Substitutions in a nanobody directed at a DUF503 domain-containing protein

A helical aspartate, set between other acidic side chains and a patch of leucines and valine, is the most distinctive residue of this site on the target, a DUF503 domain-containing protein. The binder is a nanobody that spans this helix and the neighbouring strands. All structures and changes in binding described here are computed predictions, not measurements.

Target sequence: MHIGTLTIVLYLHDTESLKDKRQIIKSLIETTRNKFNISIAEIDDLDKWRKATLGVACVANEVAHVNRVLDKVLDVIESNPAVDVGEVALEML

Starting nanobody: EVQLVESGGGLVQPGGSLRLSCAASGRPLSKNAMAWYRQAPGKGRELVAGILRTGGTNYADSVKGRFTISRDNAKNTLYLQMNSLRPEDTAVYYCVAAKYVYMDDTIDPDGAGTYWGQGTLVTVSS

Backbone model:
């Protein structure tokens, strides 16, 4: 059993309220969760208008499969025009 | 998915300067943490300098104040300006790109999303 995690820092430069940020992040999380067999949530910076930190987890029987899924998750998040991706951390547990 | 080609190495006298370049293709440089590593003969690879996706930089203590990492996202090129070169700076210098960092913002040199160039030799000798 292999478990991989991403921690993804996001910046939102066009938001004018916490409500605006939360709508964007909720949509991004729901869209990403629907495409992949993963766990995804906002895990830090919840009170910030211009920043969010997402956590992603993927479990599989091969490290290579976990890496491929997490790479695709990152690609989907990076393609969203509402956010800019900052630092991305990966851990294999 | 990333190809990295270093250039600018050569022979230089102590106290001299060189600028290394790393041309990247495939994935944009702006979507990676980038670094320079070096390997002296008979030694392991060591981190020289890094630059995060967001532009934060870090340096090995042995090069602080002498070396400067920078990038030009429009040219998709990473640079290392090396000043006040010393004989102990003699090494093969490698350009490294990483999709991911550890939680402490360091690169895993052996990680699945980490790509290495072929290296460029820098020799500092009189």
């Amino acid at each position: 059993m292999h478990i991989g995690t991403l921690t993804i820092v996001l910046y939102l430069h066009d938001t004018e309220s916490l409500k605006d940020k939360r709508q964007i992040i909720k949509s991004l999380i729901e869209t990403t969760r629907n495409k992949f067999n993963i766990s995804i949530a906002e895990i830090d910076d919840l009170d910030k208008w211009r920043k969010a930190t997402l956590g992603v987890a993927c479990v599989a029987n091969e490290v290579a499969h976990v890496n491929r899924v997490l790479d695709k998750v990152l690609d989907v998040i990076e393609s969203n025009p509402a956010v800019d991706v900052g630092e991305v951390a990966l851990e294999m547990l | 998915e990333v190809q990295l080609v270093e250039s600018g190495g050569g022979l230089v006298q102590p106290g001299g300067s060189l600028r290394l370049s790393c041309a990247a293709s495939g994935r944009p440089l702006s979507k990676n943490a980038m670094a320079w590593y070096r390997q002296a003969p008979g030694k392991g690879r060591e981190l020289v300098a890094g630059i995060l996706r967001t532009g934060g930089t870090n340096y090995a203590d042995s090069v602080k104040g002498r070396f400067t990492i920078s990038r030009d996202n429009a040219k998709n090129t990473l640079y290392l300006q090396m000043n006040s070169l010393r004989p102990e700076d003699t090494a093969v210098y490698y350009c490294v790109a990483a999709k991911y960092v550890y939680m402490d913002d360091t690169i895993d040199p052996d990680g699945a999303g980490t790509y290495w160039g072929q290296g460029t030799l820098v020799t500092v000798s009189s």

Numbering is sequential along each chain and follows no antibody scheme. In the starting model, the aspartate, target Asp71, forms a salt bridge with Lys99 and a hydrogen bond with Tyr100, both in the binder's CDR3. Binder Val101 pairs with a target strand, and binder Met103 lies over target Thr7, Ala89 and Glu91. In CDR2, Leu52, Arg53 and Thr54 gather around target Glu87, while Arg27 of CDR1 pairs with target Asp75 and Glu78. Each variant is made from, and compared with, the best design so far, called the template.

The Lys99Arg variant is predicted to be a far better binder than the starting template. Lysine at this CDR3 position reaches only target Asp71. Arginine keeps that salt bridge, extends to target Asp75 and Glu78, donates a hydrogen bond to the Asp71 backbone and rests against target Leu74. Its broad guanidinium group probably suits this row of carboxylates because it can engage them in several directions at once. Arg99 is carried forward.

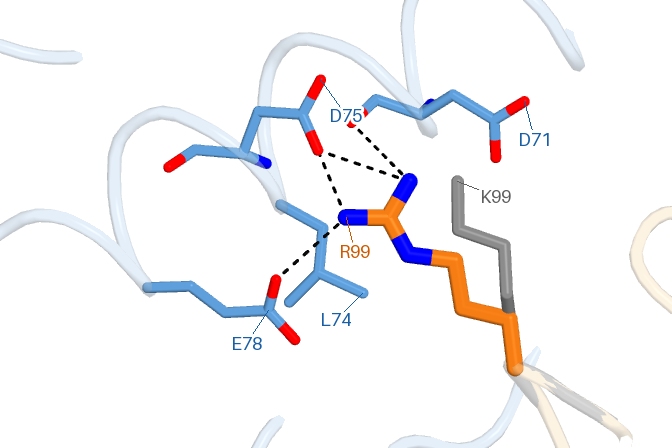
Lys99Arg is shown with the old side chain in gray, the new one in orange, and target Asp71, Leu74, Asp75 and Glu78 in blue. The close-ups each come from a single predicted structure, whose polar contacts are dashed; a bond that most other predictions lack is treated as absent in the text.

The modelled effect of Val101Leu, also in CDR3, is to improve binding. Both residues make main-chain hydrogen bonds with the backbone of target Val88 and Leu90, and elsewhere binder Thr54 loses its packing against target Gly86 and Glu87. These contacts do not explain the gain. Leu101 joins the template.

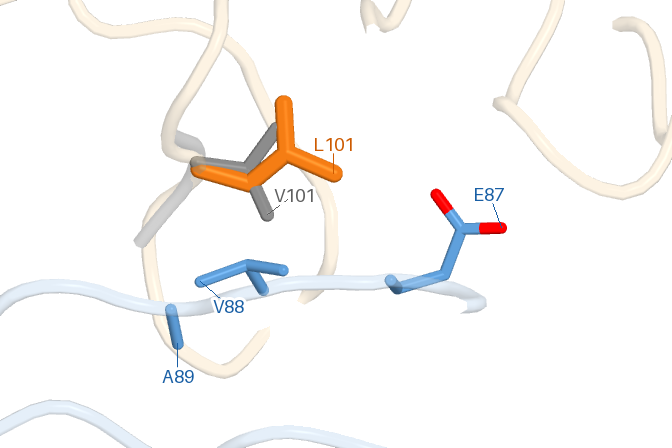
Val101Leu is shown beside target Glu87, Val88 and Ala89.

When Thr54Ser is introduced into CDR2, predicted binding holds steady. Serine retains threonine's hydroxyl and reproduces its side-chain and backbone hydrogen bonds with target Glu87, while binder Leu101 gains contact with the same glutamate. The threonine methyl group therefore seems to contribute little. The template keeps Thr54.

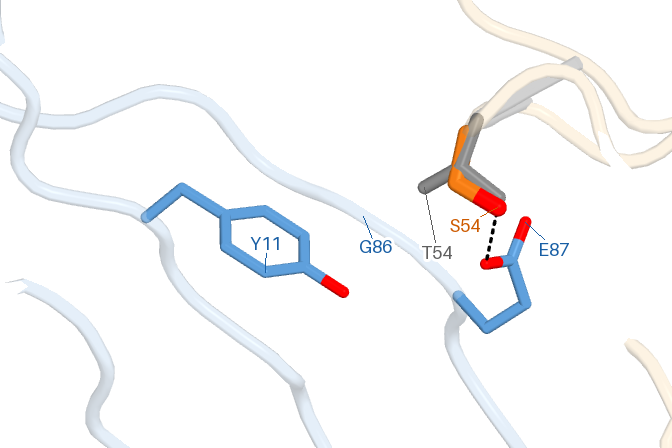
Thr54Ser is shown with target Tyr11, Gly86 and Glu87.

After Arg99Tyr, expected affinity for the target is greatly reduced. The variant has no reliably modelled position on the target, so its contacts cannot be described. Tyrosine is large but neutral, and the likely cost is the loss of the salt bridges to target Asp71, Asp75 and Glu78. Arg99 stays.

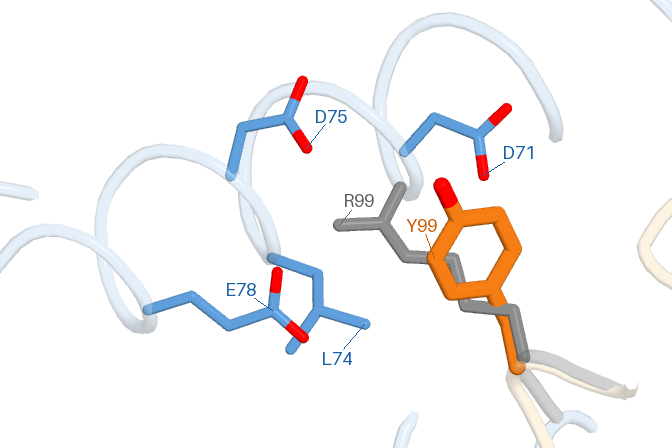
Arg99Tyr is laid onto the template's pose, with target Asp71, Leu74, Asp75 and Glu78.

In this binder, Thr54Arg does not appreciably alter computed binding. Arginine keeps the backbone hydrogen bond to target Glu87, gives up the side-chain one, and lies against target Tyr11 and Gly86. Binder Arg27 also recovers its salt bridge to target Asp75, which comes and goes between models. The gains may simply offset the loss, and the substitution is not adopted.

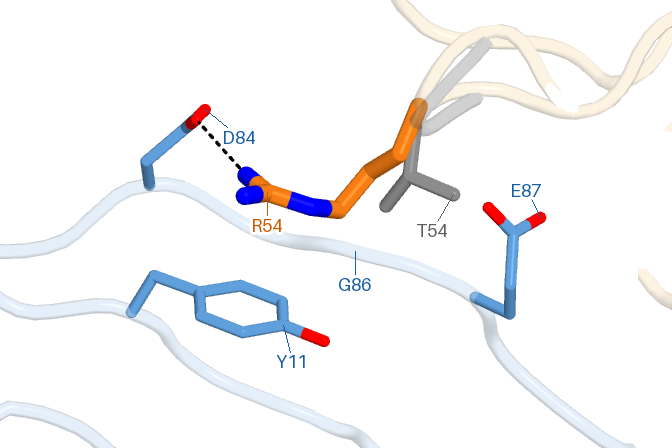
Thr54Arg is shown with target Tyr11, Asp84, Gly86 and Glu87.

Set against the template, Lys31Tyr is predicted to bind less well. Either residue at this CDR1 position only grazes target Glu78, and binder Met103 loses contact with target Thr7 in the variant. The local contacts say little, although removing a positive charge near the acidic helix could weaken longer-range attraction. Lys31 is retained.

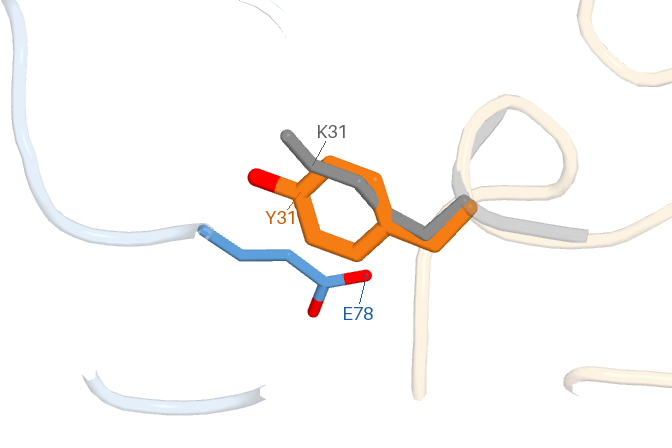
Lys31Tyr is shown near target Glu78.

The Arg99Ser variant is modelled as a far worse binder than the template. It cannot be placed on the target with confidence. Serine is too short and lacks the charge to replace arginine along target Asp71, Asp75 and Glu78, or to cover target Leu74. Taken with the tyrosine result, this suggests that a hydroxyl is inadequate here on a side chain of either size. The template is unchanged.

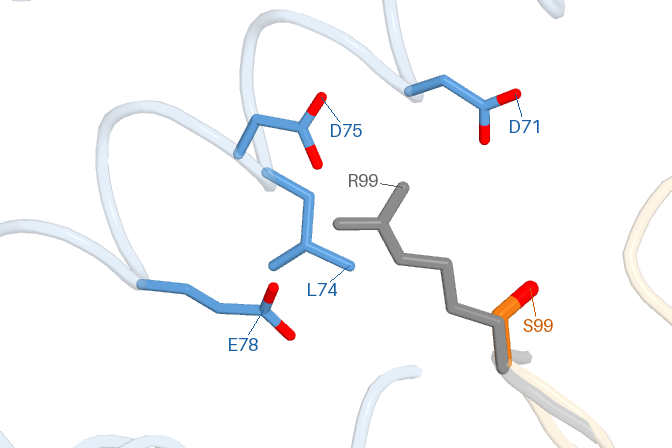
Arg99Ser is superimposed on the template's pose beside target Asp71, Leu74, Asp75 and Glu78.

What Asp105Leu/Ala112Pro does to predicted binding is improve it. In the template's CDR3, Asp105 only brushes target Glu87, and Ala112 scarcely reaches target Asn67 and Leu90. Leucine and proline each settle against those respective partners, and binder Thr54 regains contact with target Gly86. Leucine removes a negative charge beside a glutamate, while proline adds nonpolar surface and may stiffen the loop. Either could account for the gain, and both are carried forward.

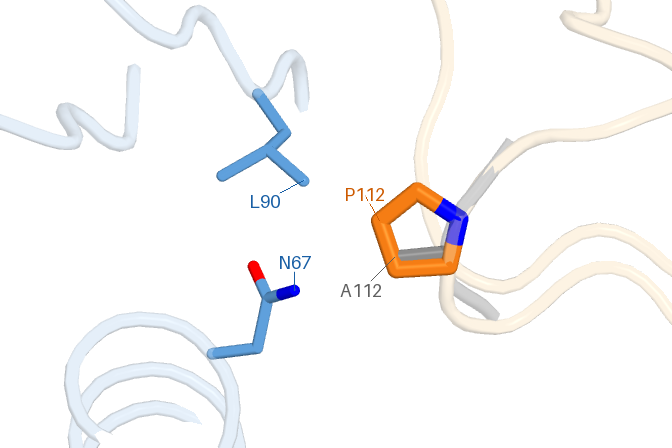
Ala112Pro is shown with target Asn67 and Leu90.

When Arg99Asp is introduced into this template, computed binding declines sharply. No dependable model of the complex emerges. Aspartate puts a negative charge where arginine paired with target Asp71, Asp75 and Glu78, so repulsion plausibly adds to the loss of the salt bridges. The neutral replacements also fare very poorly, which points to the missing cation as the shared cause. Arg99 remains.

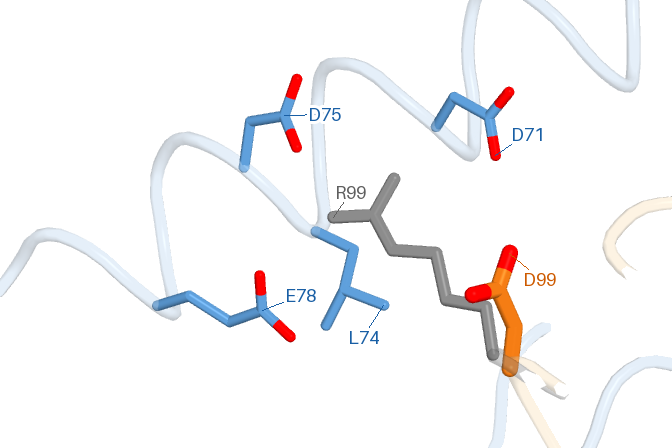
Arg99Asp is overlaid on the template's pose, with target Asp71, Leu74, Asp75 and Glu78.

Following Arg27Tyr/Tyr100Phe, predicted affinity is much lower. Binder Arg27 forms salt bridges with target Asp75 and Glu78, whereas Tyr27 finds no lasting partner. Binder Phe100 still sits against target Leu6, Asp71, Leu74, Val88 and Leu90, but has no hydroxyl to bond with Asp71. Elsewhere in the binder, Arg99 loses its hydrogen bond to the target Asp71 backbone, Met103 leaves target Ala89, and Arg53 gains contact with target Val85. Both substitutions remove polar links to the helix, so their shares of the decline cannot be separated. Neither is kept.

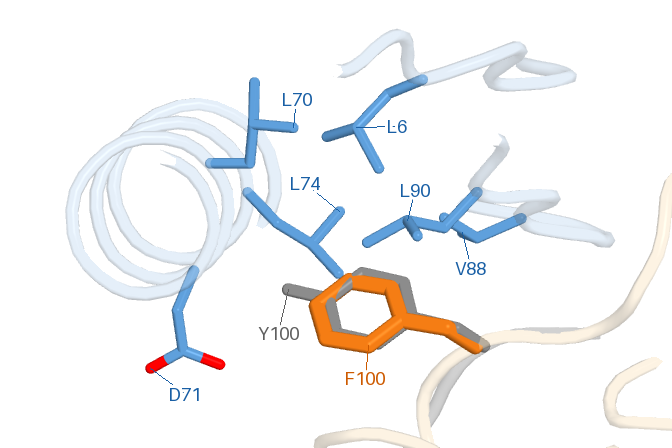
Tyr100Phe is shown among target Leu6, Leu70, Asp71, Leu74, Val88 and Leu90.

The Tyr100Phe/Met103Gly variant is expected to be a much poorer binder than the template. Phenylalanine again preserves the ring's packing and forfeits the hydrogen bond to target Asp71. Glycine removes the side chain that covered target Thr7 and Ala89, leaving only a glancing contact with Ala89, and may also loosen CDR3. Tyr100Phe is common to this variant and the preceding one, which suggests that the hydroxyl matters, but neither variant isolates it. The template keeps both of its residues.

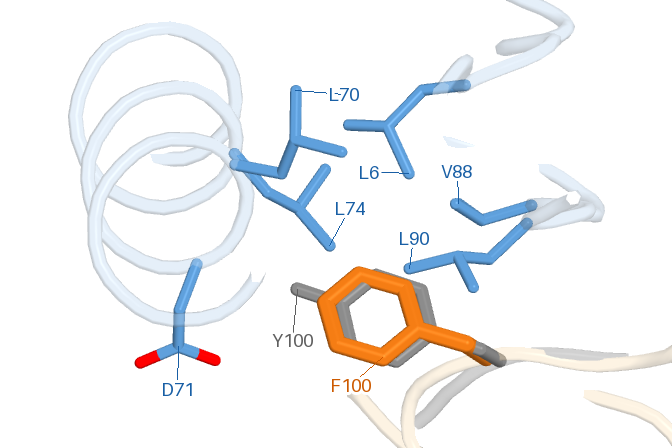
Tyr100Phe, from the Tyr100Phe/Met103Gly variant, is shown with target Leu6, Leu70, Asp71, Leu74, Val88 and Leu90.

Relative to the template, Tyr100Trp comes out far worse in predicted binding. The indole keeps tyrosine's packing partners and adds target Leu70, but its hydrogen bond goes to target Asn67 instead of Asp71. Around it, binder Arg99 loses its bond to the Asp71 backbone and binder Pro112 leaves target Leu90. Binder Arg27 trades target Glu78 for Asp71, and binder Thr54 gains packing against target Glu87. The larger ring seems to disturb its neighbours, and its extra hydrophobic contact apparently does not compensate. Tyr100 stays.

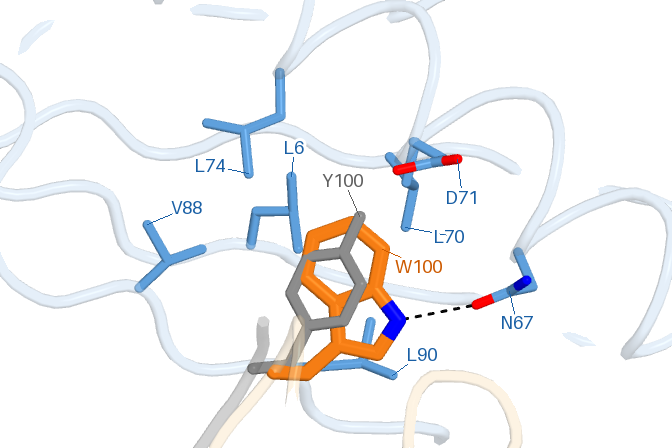
Tyr100Trp is shown with target Leu6, Asn67, Leu70, Asp71, Leu74, Val88 and Leu90.

The Pro112Gly variant is predicted to be a worse binder than the template. The proline ring rests on target Asn67 and Leu90, while glycine makes no consistent contact. Lost packing, a more flexible CDR3 or both may be responsible. This supports a role for proline, although a comparison with glycine does not establish its share of the earlier gain over alanine. Pro112 is retained.

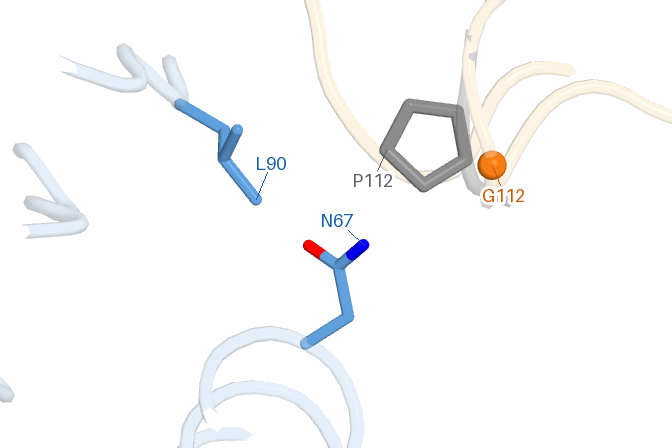
Pro112Gly is shown beside target Asn67 and Leu90.

Tyr102Phe does essentially nothing to modelled binding. Either ring at this CDR3 position makes only marginal contact with target Ala89, and binder Met103 loses its packing against that alanine at no evident cost. This tyrosine has no hydrogen bond to the target, which probably explains why its hydroxyl is dispensable. The template keeps Tyr102.

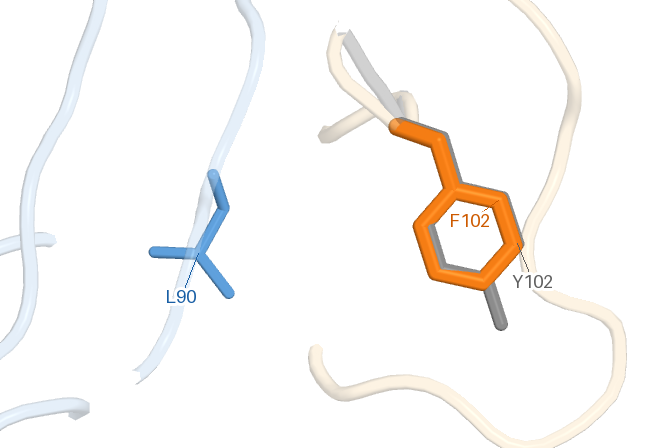
Tyr102Phe is shown with target Leu90.

When Arg27Lys/Arg53Met is introduced, binding is predicted to decline. Lys27 in CDR1 retains a positive charge but does not hold arginine's salt bridges to target Asp75 and Glu78. Met53 in CDR2 preserves the packing against target Gly86 and Glu87 and the backbone hydrogen bond to Glu87, but loses the salt bridge to Glu78 and the hydrogen bond to the Gly86 backbone. Binder Thr54 shifts its packing from Gly86 to Glu87, which binder Leu101 also now touches. Weaker pairing with the acidic helix is the likely cause, though it cannot be assigned to either substitution. Both arginines stay.

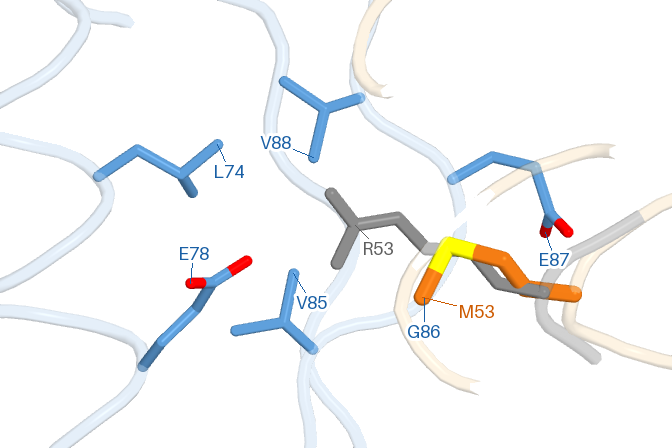
Arg53Met is shown with target Leu74, Glu78, Val85, Gly86, Glu87 and Val88.

After Ile107Phe, computed affinity is about the same. Neither side chain at this CDR3 position stays in contact with the target, which probably explains why the larger one is tolerated. Binder Arg53 gains contact with target Val88 without apparent benefit. Ile107 remains in the template.

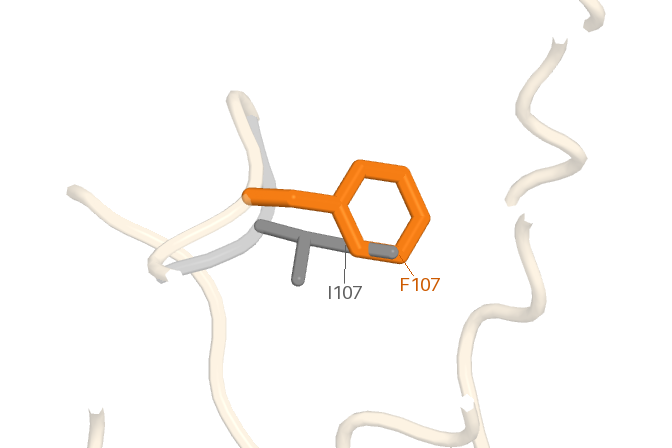
Ile107Phe is shown with no target residue near enough to be drawn.

In this binder, Thr54Phe reduces predicted binding. The ring spreads over target Tyr11, Asp84, Val85 and Gly86, and the backbone hydrogen bond to target Glu87 survives, but the side-chain bond is lost. That loss alone is an unlikely explanation, because arginine gives up the same bond in an earlier template without penalty. A rigid nonpolar ring may suit the surroundings of Asp84 and Glu87 less well than a hydroxyl or a flexible cation. Thr54 is kept.

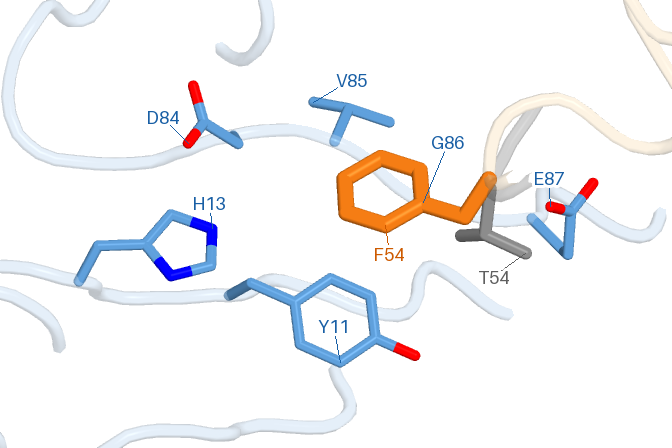
Thr54Phe is shown with target Tyr11, His13, Asp84, Val85, Gly86 and Glu87.

The best design of the series carries Lys99Arg/Val101Leu/Asp105Leu/Ala112Pro. It is predicted to bind far better than the starting nanobody, and its interface is modelled with confidence.

Final sequence: EVQLVESGGGLVQPGGSLRLSCAASGRPLSKNAMAWYRQAPGKGRELVAGILRTGGTNYADSVKGRFTISRDNAKNTLYLQMNSLRPEDTAVYYCVAARYLYMDLTIDPDGPGTYWGQGTLVTVSS

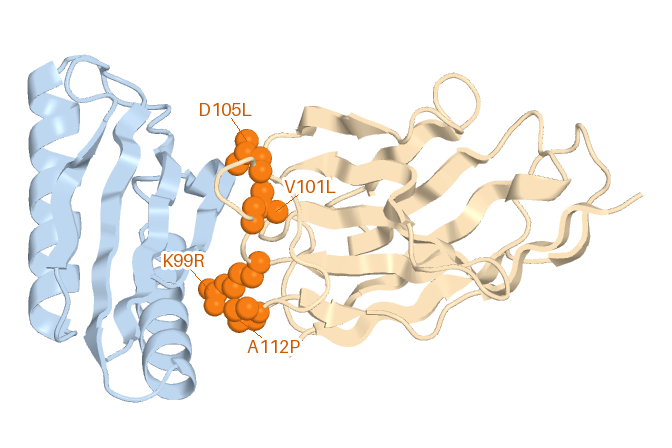
The whole final complex is shown with the target in pale blue, the binder in pale orange, and the side chains that differ from the start as orange spheres.

Against this target, the predictions favor a binder that meets the acidic helix with arginines. The clearest case is binder position 99, where arginine spans target Asp71, Asp75 and Glu78, and where lysine, tyrosine, serine and aspartate all rank far lower. Binder Arg27 and Arg53, tested only in combined substitutions, appear to support this network, with Lys31 nearby. At binder position 100 the predictions favor tyrosine, whose ring lies against target Leu6, Leu74, Val88 and Leu90 while its hydroxyl bonds to Asp71.

Along the strands, the favored design pairs the backbone of binder Leu101 with target Val88 and Leu90 and adds nonpolar packing through binder Met103, Leu105 and Pro112, although the separate contributions of Met103 and Leu105 are unresolved. Binder position 54 accepts threonine, serine or arginine, and positions 102 and 107 tolerate phenylalanine. The predictions argue against removing positive charge opposite the helix, enlarging the ring at binder position 100, placing phenylalanine at 54 or putting glycine at 112.